Biochemist: The target is a lasso peptide biosynthesis PqqD family chaperone from Oscillatoriales: MITQQSVVTIAPDRLASELEGEMVVLDLKSGAYYGLNEVGTDIWKAIEEPKSVSEVIEIVVTKYDVEKEQCKQDTIALLQELEATGLIEVKDAAMA

The starting antibody Fv, numbered sequentially along each chain, is: VH: EVKLEESGGGLVQPGGSLKLSCAASGFTIGLYSMSWVRQTPDKRLELVAATFGGGSKTYYPDSVKGRFTISRDRAKNTLYLQMSSLKSEDTAMYYCTRESVIGPYNFAYWGQGTLVTVSA VL: DIVMTQSQKFMSTSVGDRVTVTCKASQNVGNKLAWYQQKPGQSPKGLIYSASNRASGVPDRFIGSGSGTDFTLTISNVQSGDLAEYFCQQSSSLPWTFGAGTKLELK

Backbone model:
Amino acid sequence: MITQQSVVTIAPDRLASELEGEMVVLDLKSGAYYGLNEVGTDIWKAIEEPKSVSEVIEIVVTKYDVEKEQCKQDTIALLQELEATGLIEVKDAAMA
Amino acid sequence: EVKLEESGGGLVQPGGSLKLSCAASGFTIGLYSMSWVRQTPDKRLELVAATFGGGSKTYYPDSVKGRFTISRDRAKNTLYLQMSSLKSEDTAMYYCTRESVIGPYNFAYWGQGTLVTVSA
Amino acid sequence: DIVMTQSQKFMSTSVGDRVTVTCKASQNVGNKLAWYQQKPGQSPKGLIYSASNRASGVPDRFIGSGSGTDFTLTISNVQSGDLAEYFCQQSSSLPWTFGAGTKLELK
Repeated sequence: MITQQSVVTIAPDRLASELEGEMVVLDLKSGAYYGLNEVGTDIWKAIEEPKSVSEVIEIVVTKYDVEKEQCKQDTIALLQELEATGLIEVKDAAMA
Repeated sequence: EVKLEESGGGLVQPGGSLKLSCAASGFTIGLYSMSWVRQTPDKRLELVAATFGGGSKTYYPDSVKGRFTISRDRAKNTLYLQMSSLKSEDTAMYYCTRESVIGPYNFAYWGQGTLVTVSA
Repeated sequence: DIVMTQSQKFMSTSVGDRVTVTCKASQNVGNKLAWYQQKPGQSPKGLIYSASNRASGVPDRFIGSGSGTDFTLTISNVQSGDLAEYFCQQSSSLPWTFGAGTKLELK
């Protein structure tokens, strides 16, 4: 379950290269290629260092000039898709 | 859940105008490229307008350029296709589409379509 | 414009068979090729993107292959639900264009 406090990172064993604004990600274990659209590419580049979901939302809001509450749902859904495909890992914020 | 619901189709005479609407839910229309694709009675598919995410760039093939205008209303989360100077060749089912974020094959999500019939 | 040619308009098959649908582009499109399925009375549905990657929820028996100008969609172990029309589409250059479709029918 992804919350705004969750931390996202790129999954291990992925190679990525940007070609003409599209991020192309190779999964080294499966050999599968994934292309990312413009917003997916921006998010991928942002999480090359681990970031909270709230930080990712701010990056998308700033670049796309969209209302923040609408953008939260889109960003979470997008991150869920990346996680389900195995391209990112999502960790809860610290638990005591 | 992504949903696209087209409306505004109908019967018009040659030279007439129609405005198609596509109500989007489950996503913010400004984040994604969206398009109108039509399917003519012989089942052929044709892109008729595109608007690209992150900006206001648009594209129209020569067959409709100058006659069709794609636009969006971010407040209503709705995509539009304004059609004018309609011809019998424009008779088709018109689909609203959105790209995928992963594997952008350009037409990942499709609405049910709205029928436009141009007939004397 | 890039012309996408699907040379077979109709293909007859039986449940359990293996069929191959072909698509040729008039110019090199790299791997920017998608396949769509359309069942009667329904909207098109994305099957394959980037020539060989299945869209979410698409069974493994749908296999896309090819690059450049020559592409195939292979359906193994054909099911009755696979009887539909199949379209290829290039996204290499605008306008993005579709093949004319191949309708898969029961013998």

Structural biologist: All the structures and binding outcomes here are predicted rather than measured.

Biochemist: What happens with VH V101->A and VL Y49->F?

Structural biologist: This mutant is expected to reduce affinity. Alanine keeps the backbone hydrogen bond to target N37 but loses valine's packing against N37 and L78, probably because it is too short. VL position 49 has no steady contact either way.

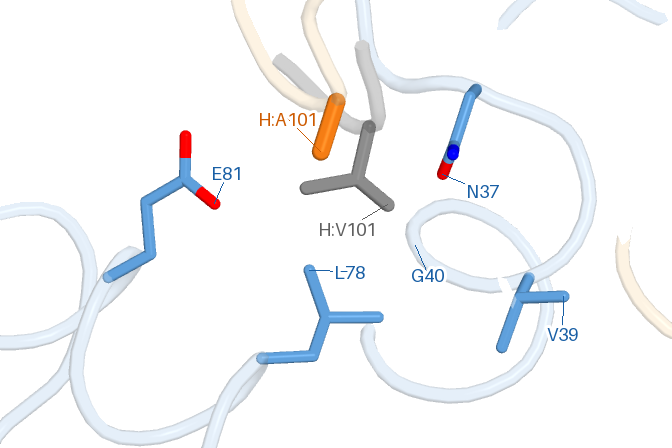
VH V101->A is shown near target N37 and L78, with the old side chain gray, the new one orange and target residues blue. The close-ups each come from a single predicted structure, whose polar contacts are dashed; only those that persist from model to model count as bonds in the text.

Biochemist: And VH Y32->R and S100->H, with VL N53->M?

Structural biologist: The modelled interaction gets much weaker. Arginine gains a salt bridge to target E81, while the other changed residues still only graze the target. Elsewhere, hydrogen bonds from VH T28 to target D74 and from VH R74 to target Y64 disappear, which may outweigh that gain.

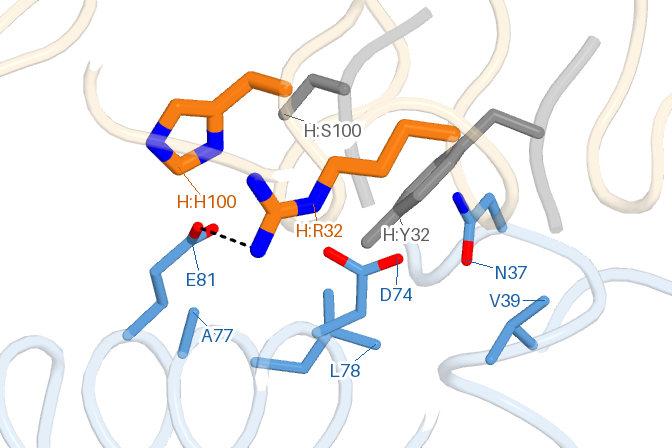
VH Y32->R and S100->H are shown with target N37, L78 and E81.

Biochemist: What about VH G54->K alone?

Structural biologist: It is predicted to stabilize the complex, and joins the parent sequence. Glycine in CDR-H2 hardly reaches target E38 and Y64. Lysine rests against both, and its backbone hydrogen-bonds to E38, so the longer residue seems to cover unused surface.

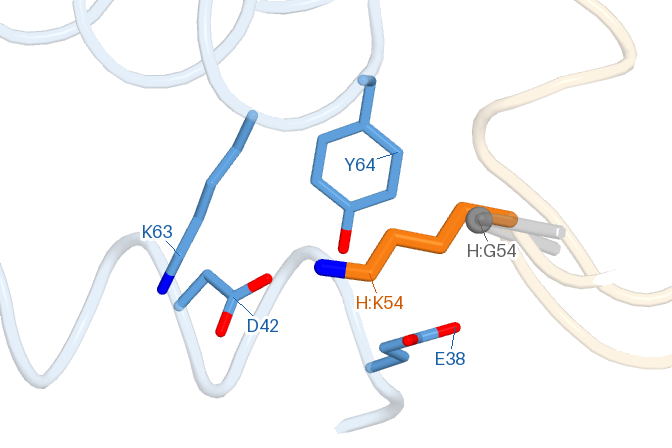
VH G54->K is shown with target E38, D42 and Y64.

Biochemist: How do VH L31->P and G103->R fare?

Structural biologist: They are expected to reduce affinity sharply. Proline keeps leucine's contact with target Y64 but loses D74, and nearby VH T28 loses a hydrogen bond to D74, perhaps because proline distorts CDR-H1. Arginine adds contact with target Y34 without rescuing the mutant.

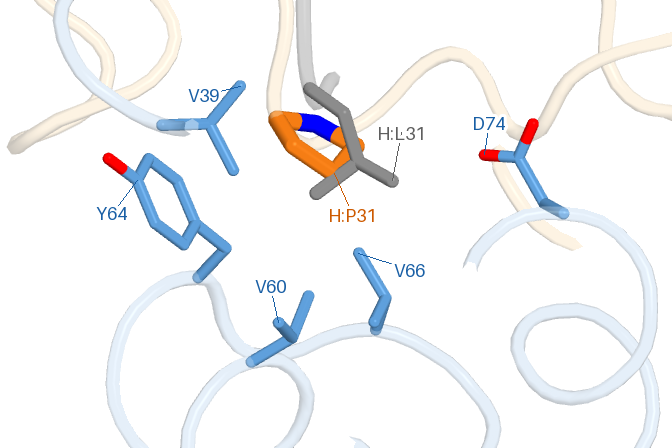
VH L31->P is shown with target Y64, V66 and D74.

Biochemist: What about VH T28->S with VL N31->W?

Structural biologist: The modelled interaction gets stronger, and both changes carry forward. Serine preserves threonine's contacts with target V66 and D74. Where asparagine only brushed target Y33, tryptophan spreads across V24, Y33, Y34 and G35. A broad ring plausibly suits these strands, though this mutant doesn't separate the changes.

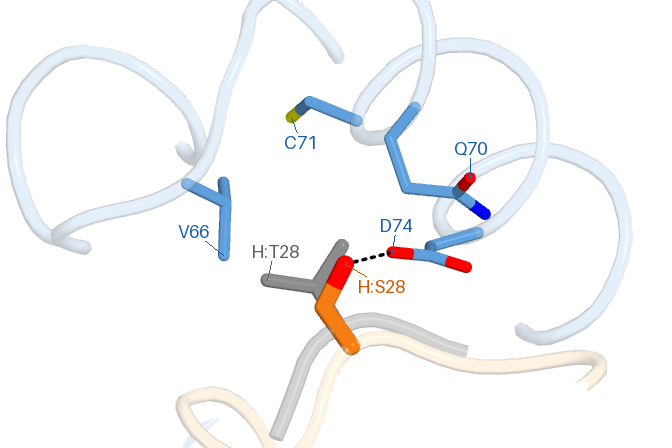
VH T28->S is shown with target V66 and D74.

Biochemist: And VH S28->G and Y105->R, with VL S50->L?

Structural biologist: That combination is predicted to destabilize the complex. Glycine gives up serine's contact with target V66 and its side-chain hydrogen bond to D74. Arginine pairs with target E22 and leucine meets Y34, but VL W31 loses its hold on target Y34 and G35.

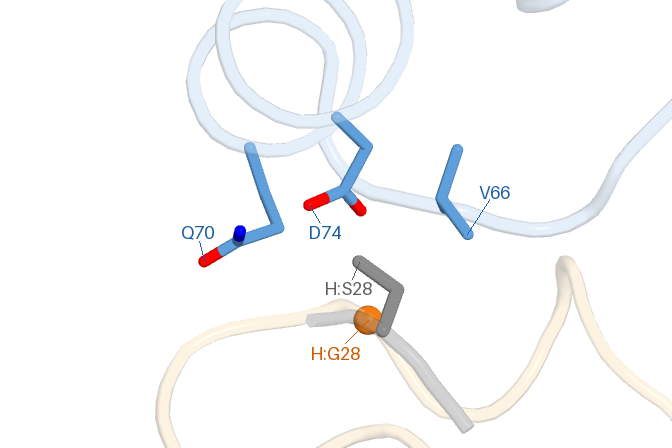
VH S28->G is shown with target V66, Q70 and D74.

Biochemist: What do VH I102->Q and VL N53->R do?

Structural biologist: Expected affinity falls. Glutamine adds hydrogen bonds to target E81 and T85, but places a polar amide beside L82 and L87, which may be costly. Arginine loses asparagine's hydrogen bond to the backbone of target Y33.

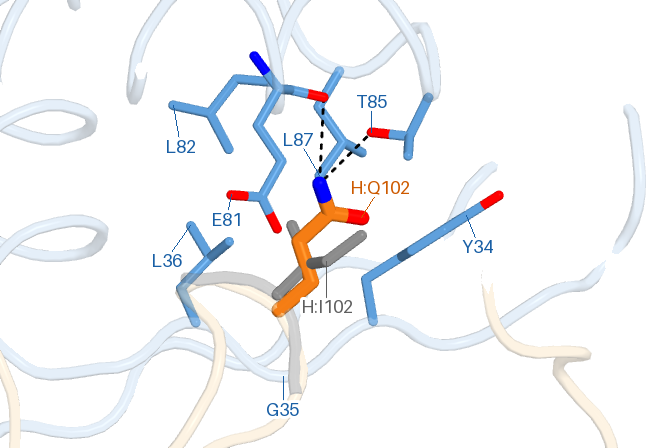
VH I102->Q is shown with target E81, L82, T85 and L87.

Biochemist: How about VH L31->V and Y105->K?

Structural biologist: The modelled interaction weakens. Valine touches target V39 and Y64 but lacks leucine's contacts with V66 and D74, presumably for want of reach. Lysine finds no steady partner, although the tyrosine it replaces lay near target E22.

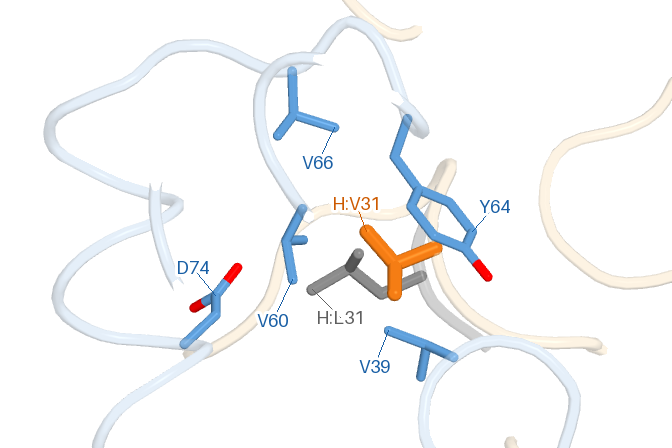
VH L31->V is shown with target V39, Y64, V66 and D74.

Biochemist: And VH G26->A, Y32->D and P104->Y?

Structural biologist: They are predicted to destabilize the complex greatly. Aspartate hydrogen-bonds to target N37, but loses contact with L78 and brings a like charge near E81. Tyrosine at VH 104 bonds to target E22 while giving up proline's fit against L36 and N37. Alanine makes no lasting contact.

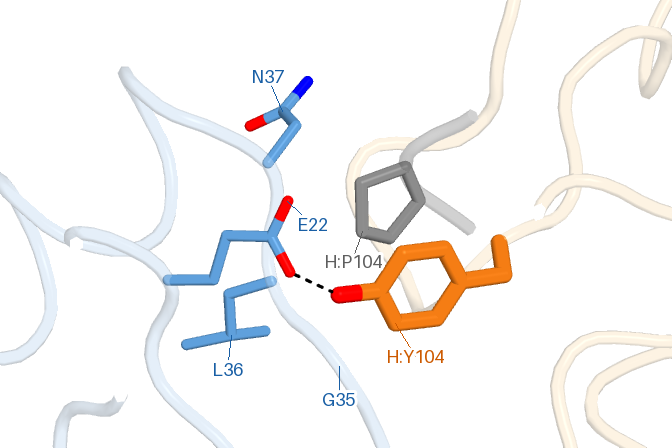
VH P104->Y is shown with target E22, G35, L36 and N37.

Biochemist: What about VH G53->P, Y105->L and N106->P?

Structural biologist: This mutant is expected to enhance affinity, and becomes the parent sequence. VH P53 nestles against target E38 and Y64, where glycine only skimmed E38. Neither CDR-H3 change contacts the target steadily, yet VH I102 gains target Y34, L82 and L87. The prolines might steady their loops, but their effects aren't isolated.

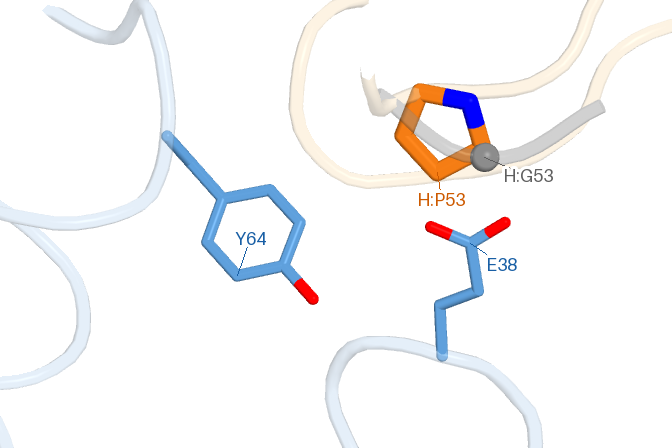
VH G53->P is shown with target E38 and Y64.

Biochemist: How do VH G26->D, L31->K and I102->G fare?

Structural biologist: The modelled interaction gets far weaker. No reliable binding arrangement emerges, so the new contacts are unknown. In the parent sequence, the leucine lies against target Y64 and V66, and the isoleucine against Y34, L82 and L87, so lost hydrophobic packing is a reasonable guess.

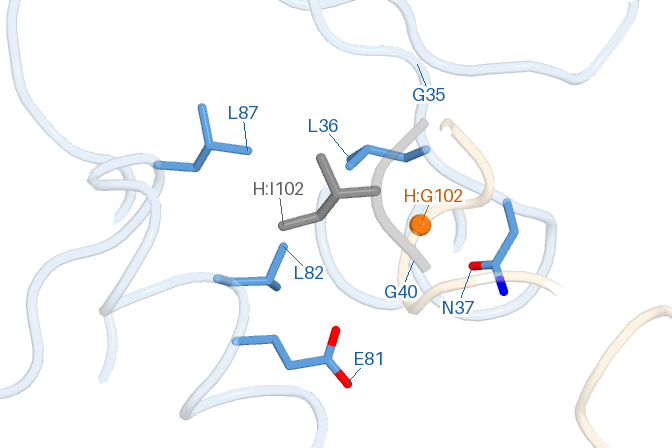
VH I102->G is overlaid on the parent's pose, near target E81, L82 and L87.

Biochemist: And VH G103->A with VL W31->S?

Structural biologist: The pair is expected to reduce affinity. Alanine retains the backbone hydrogen bond to target G35, but serine loses tryptophan's coverage of V24, Y33 and Y34. VL S50 and N53 also lose their bonds to target Y33, suggesting that the ring helps position VL.

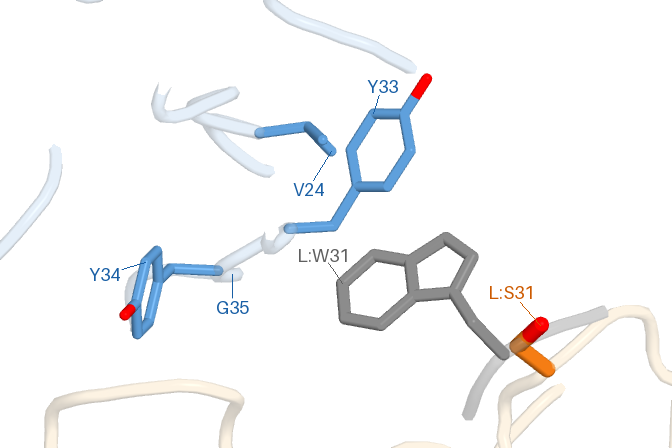
VL W31->S is shown with target V24, Y33 and Y34.

Biochemist: What about VH G103->M with VL K32->E?

Structural biologist: They are predicted to destabilize the complex. Methionine keeps the bond to target G35 and adds contact with Y33 and Y34. Reversing the lysine's charge, however, removes its salt bridge to target E22, a plausible cost.

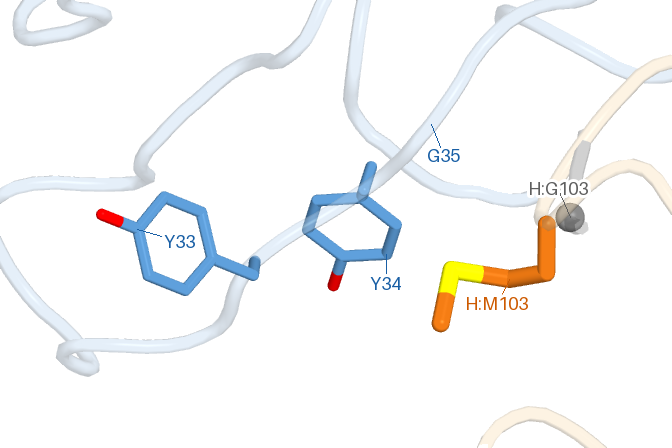
VH G103->M is shown with target Y33, Y34 and G35.

Biochemist: What do VH S28->T and G30->N do?

Structural biologist: Predicted affinity is about the same, so the parent sequence stays. Threonine reproduces serine's contacts with target V66 and D74. Asparagine adds a hydrogen bond to the backbone of target D65, with no evident net benefit.

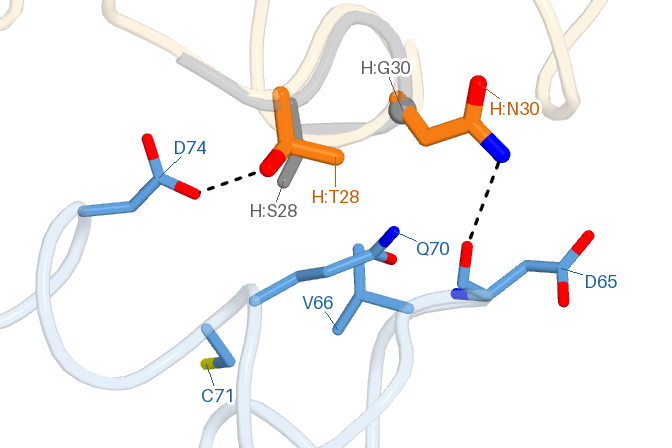
VH S28->T and G30->N are shown with target D65, V66 and D74.

Biochemist: And VH S28->T and L31->I, with VL W31->N?

Structural biologist: The modelled interaction gets weaker. Both VH residues keep target D74 but leave V66, with threonine reaching Q70 and Q73, and isoleucine L78. Asparagine merely brushes target Y33, where tryptophan covered V24, Y33 and Y34.

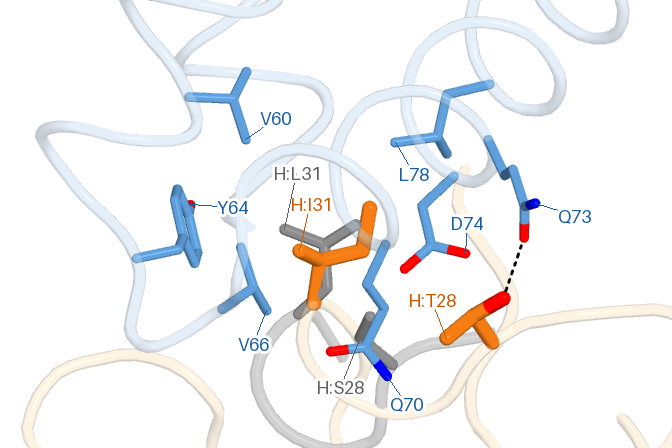
VH L31->I and S28->T are shown with target V66, Q70, D74 and L78.

Biochemist: How about VH R98->V and S100->Y?

Structural biologist: They are expected to reduce affinity substantially. Tyrosine turns serine's glancing contact with target E81 into packing and a hydrogen bond. Valine removes a positive charge near E81, and VH R74 loses its salt bridge to target D65, but the contacts don't fully explain so large a drop.

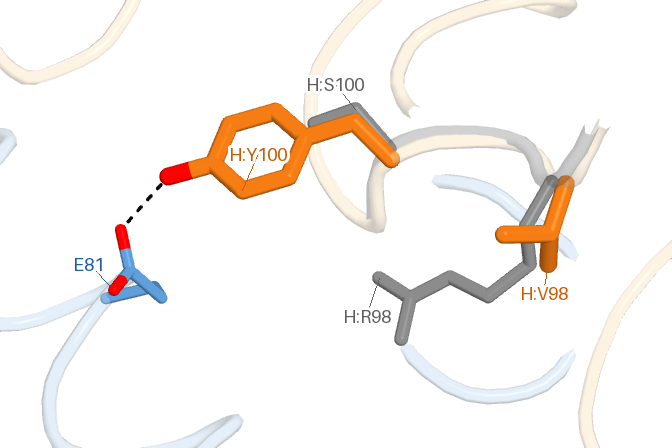
VH S100->Y and R98->V are shown with target E81.

Biochemist: Which design comes out best overall?

Structural biologist: The one carrying VH T28->S, G53->P, G54->K, Y105->L and N106->P, plus VL N31->W. Its modelled interaction is far stronger than the starting design's, and its interface is confidently predicted. Its sequence is: VH: EVKLEESGGGLVQPGGSLKLSCAASGFSIGLYSMSWVRQTPDKRLELVAATFPKGSKTYYPDSVKGRFTISRDRAKNTLYLQMSSLKSEDTAMYYCTRESVIGPLPFAYWGQGTLVTVSA VL: DIVMTQSQKFMSTSVGDRVTVTCKASQNVGWKLAWYQQKPGQSPKGLIYSASNRASGVPDRFIGSGSGTDFTLTISNVQSGDLAEYFCQQSSSLPWTFGAGTKLELK

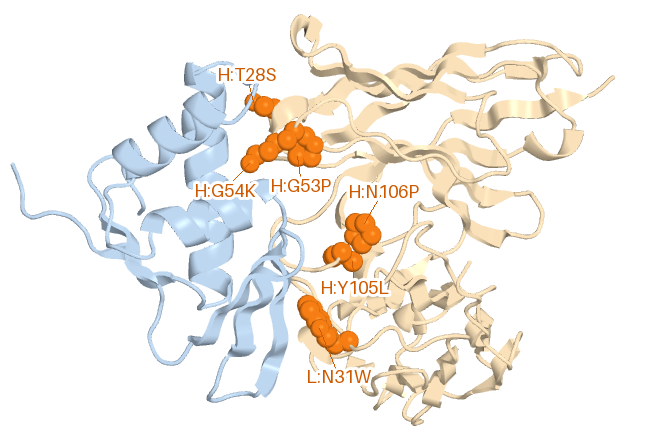
The whole final complex is shown with the target pale blue, the binder pale orange and side chains that differ from the start as orange spheres.

Biochemist: So what does this target want from a binder?

Structural biologist: The predictions favor hydrophobic side chains at VH V101 and I102, against the target surface around L78, L82 and L87, with backbone hydrogen bonds from VH V101 and G103 to target N37 and G35. In CDR-H1, they favor serine or threonine at VH 28 to bond with target D74, and leucine at VH 31 to span target Y64, V66 and D74. Proline and lysine at VH 53 and 54 cover target E38 and Y64, while a large aromatic at VL 31 suits target V24, Y33 and Y34.

Positive charges complement the target's acidic residues: VH K54 pairs with target D42, VH R74 with target D65, and VL K32 with target E22.

The predictions disfavor mutants that shrink the hydrophobic anchors or make them polar, put acids near target E22 or E81, or place bulky rings at VH 100, although all those changes come in combinations. A new salt bridge or hydrogen bond seldom appears to repay the loss of established contacts.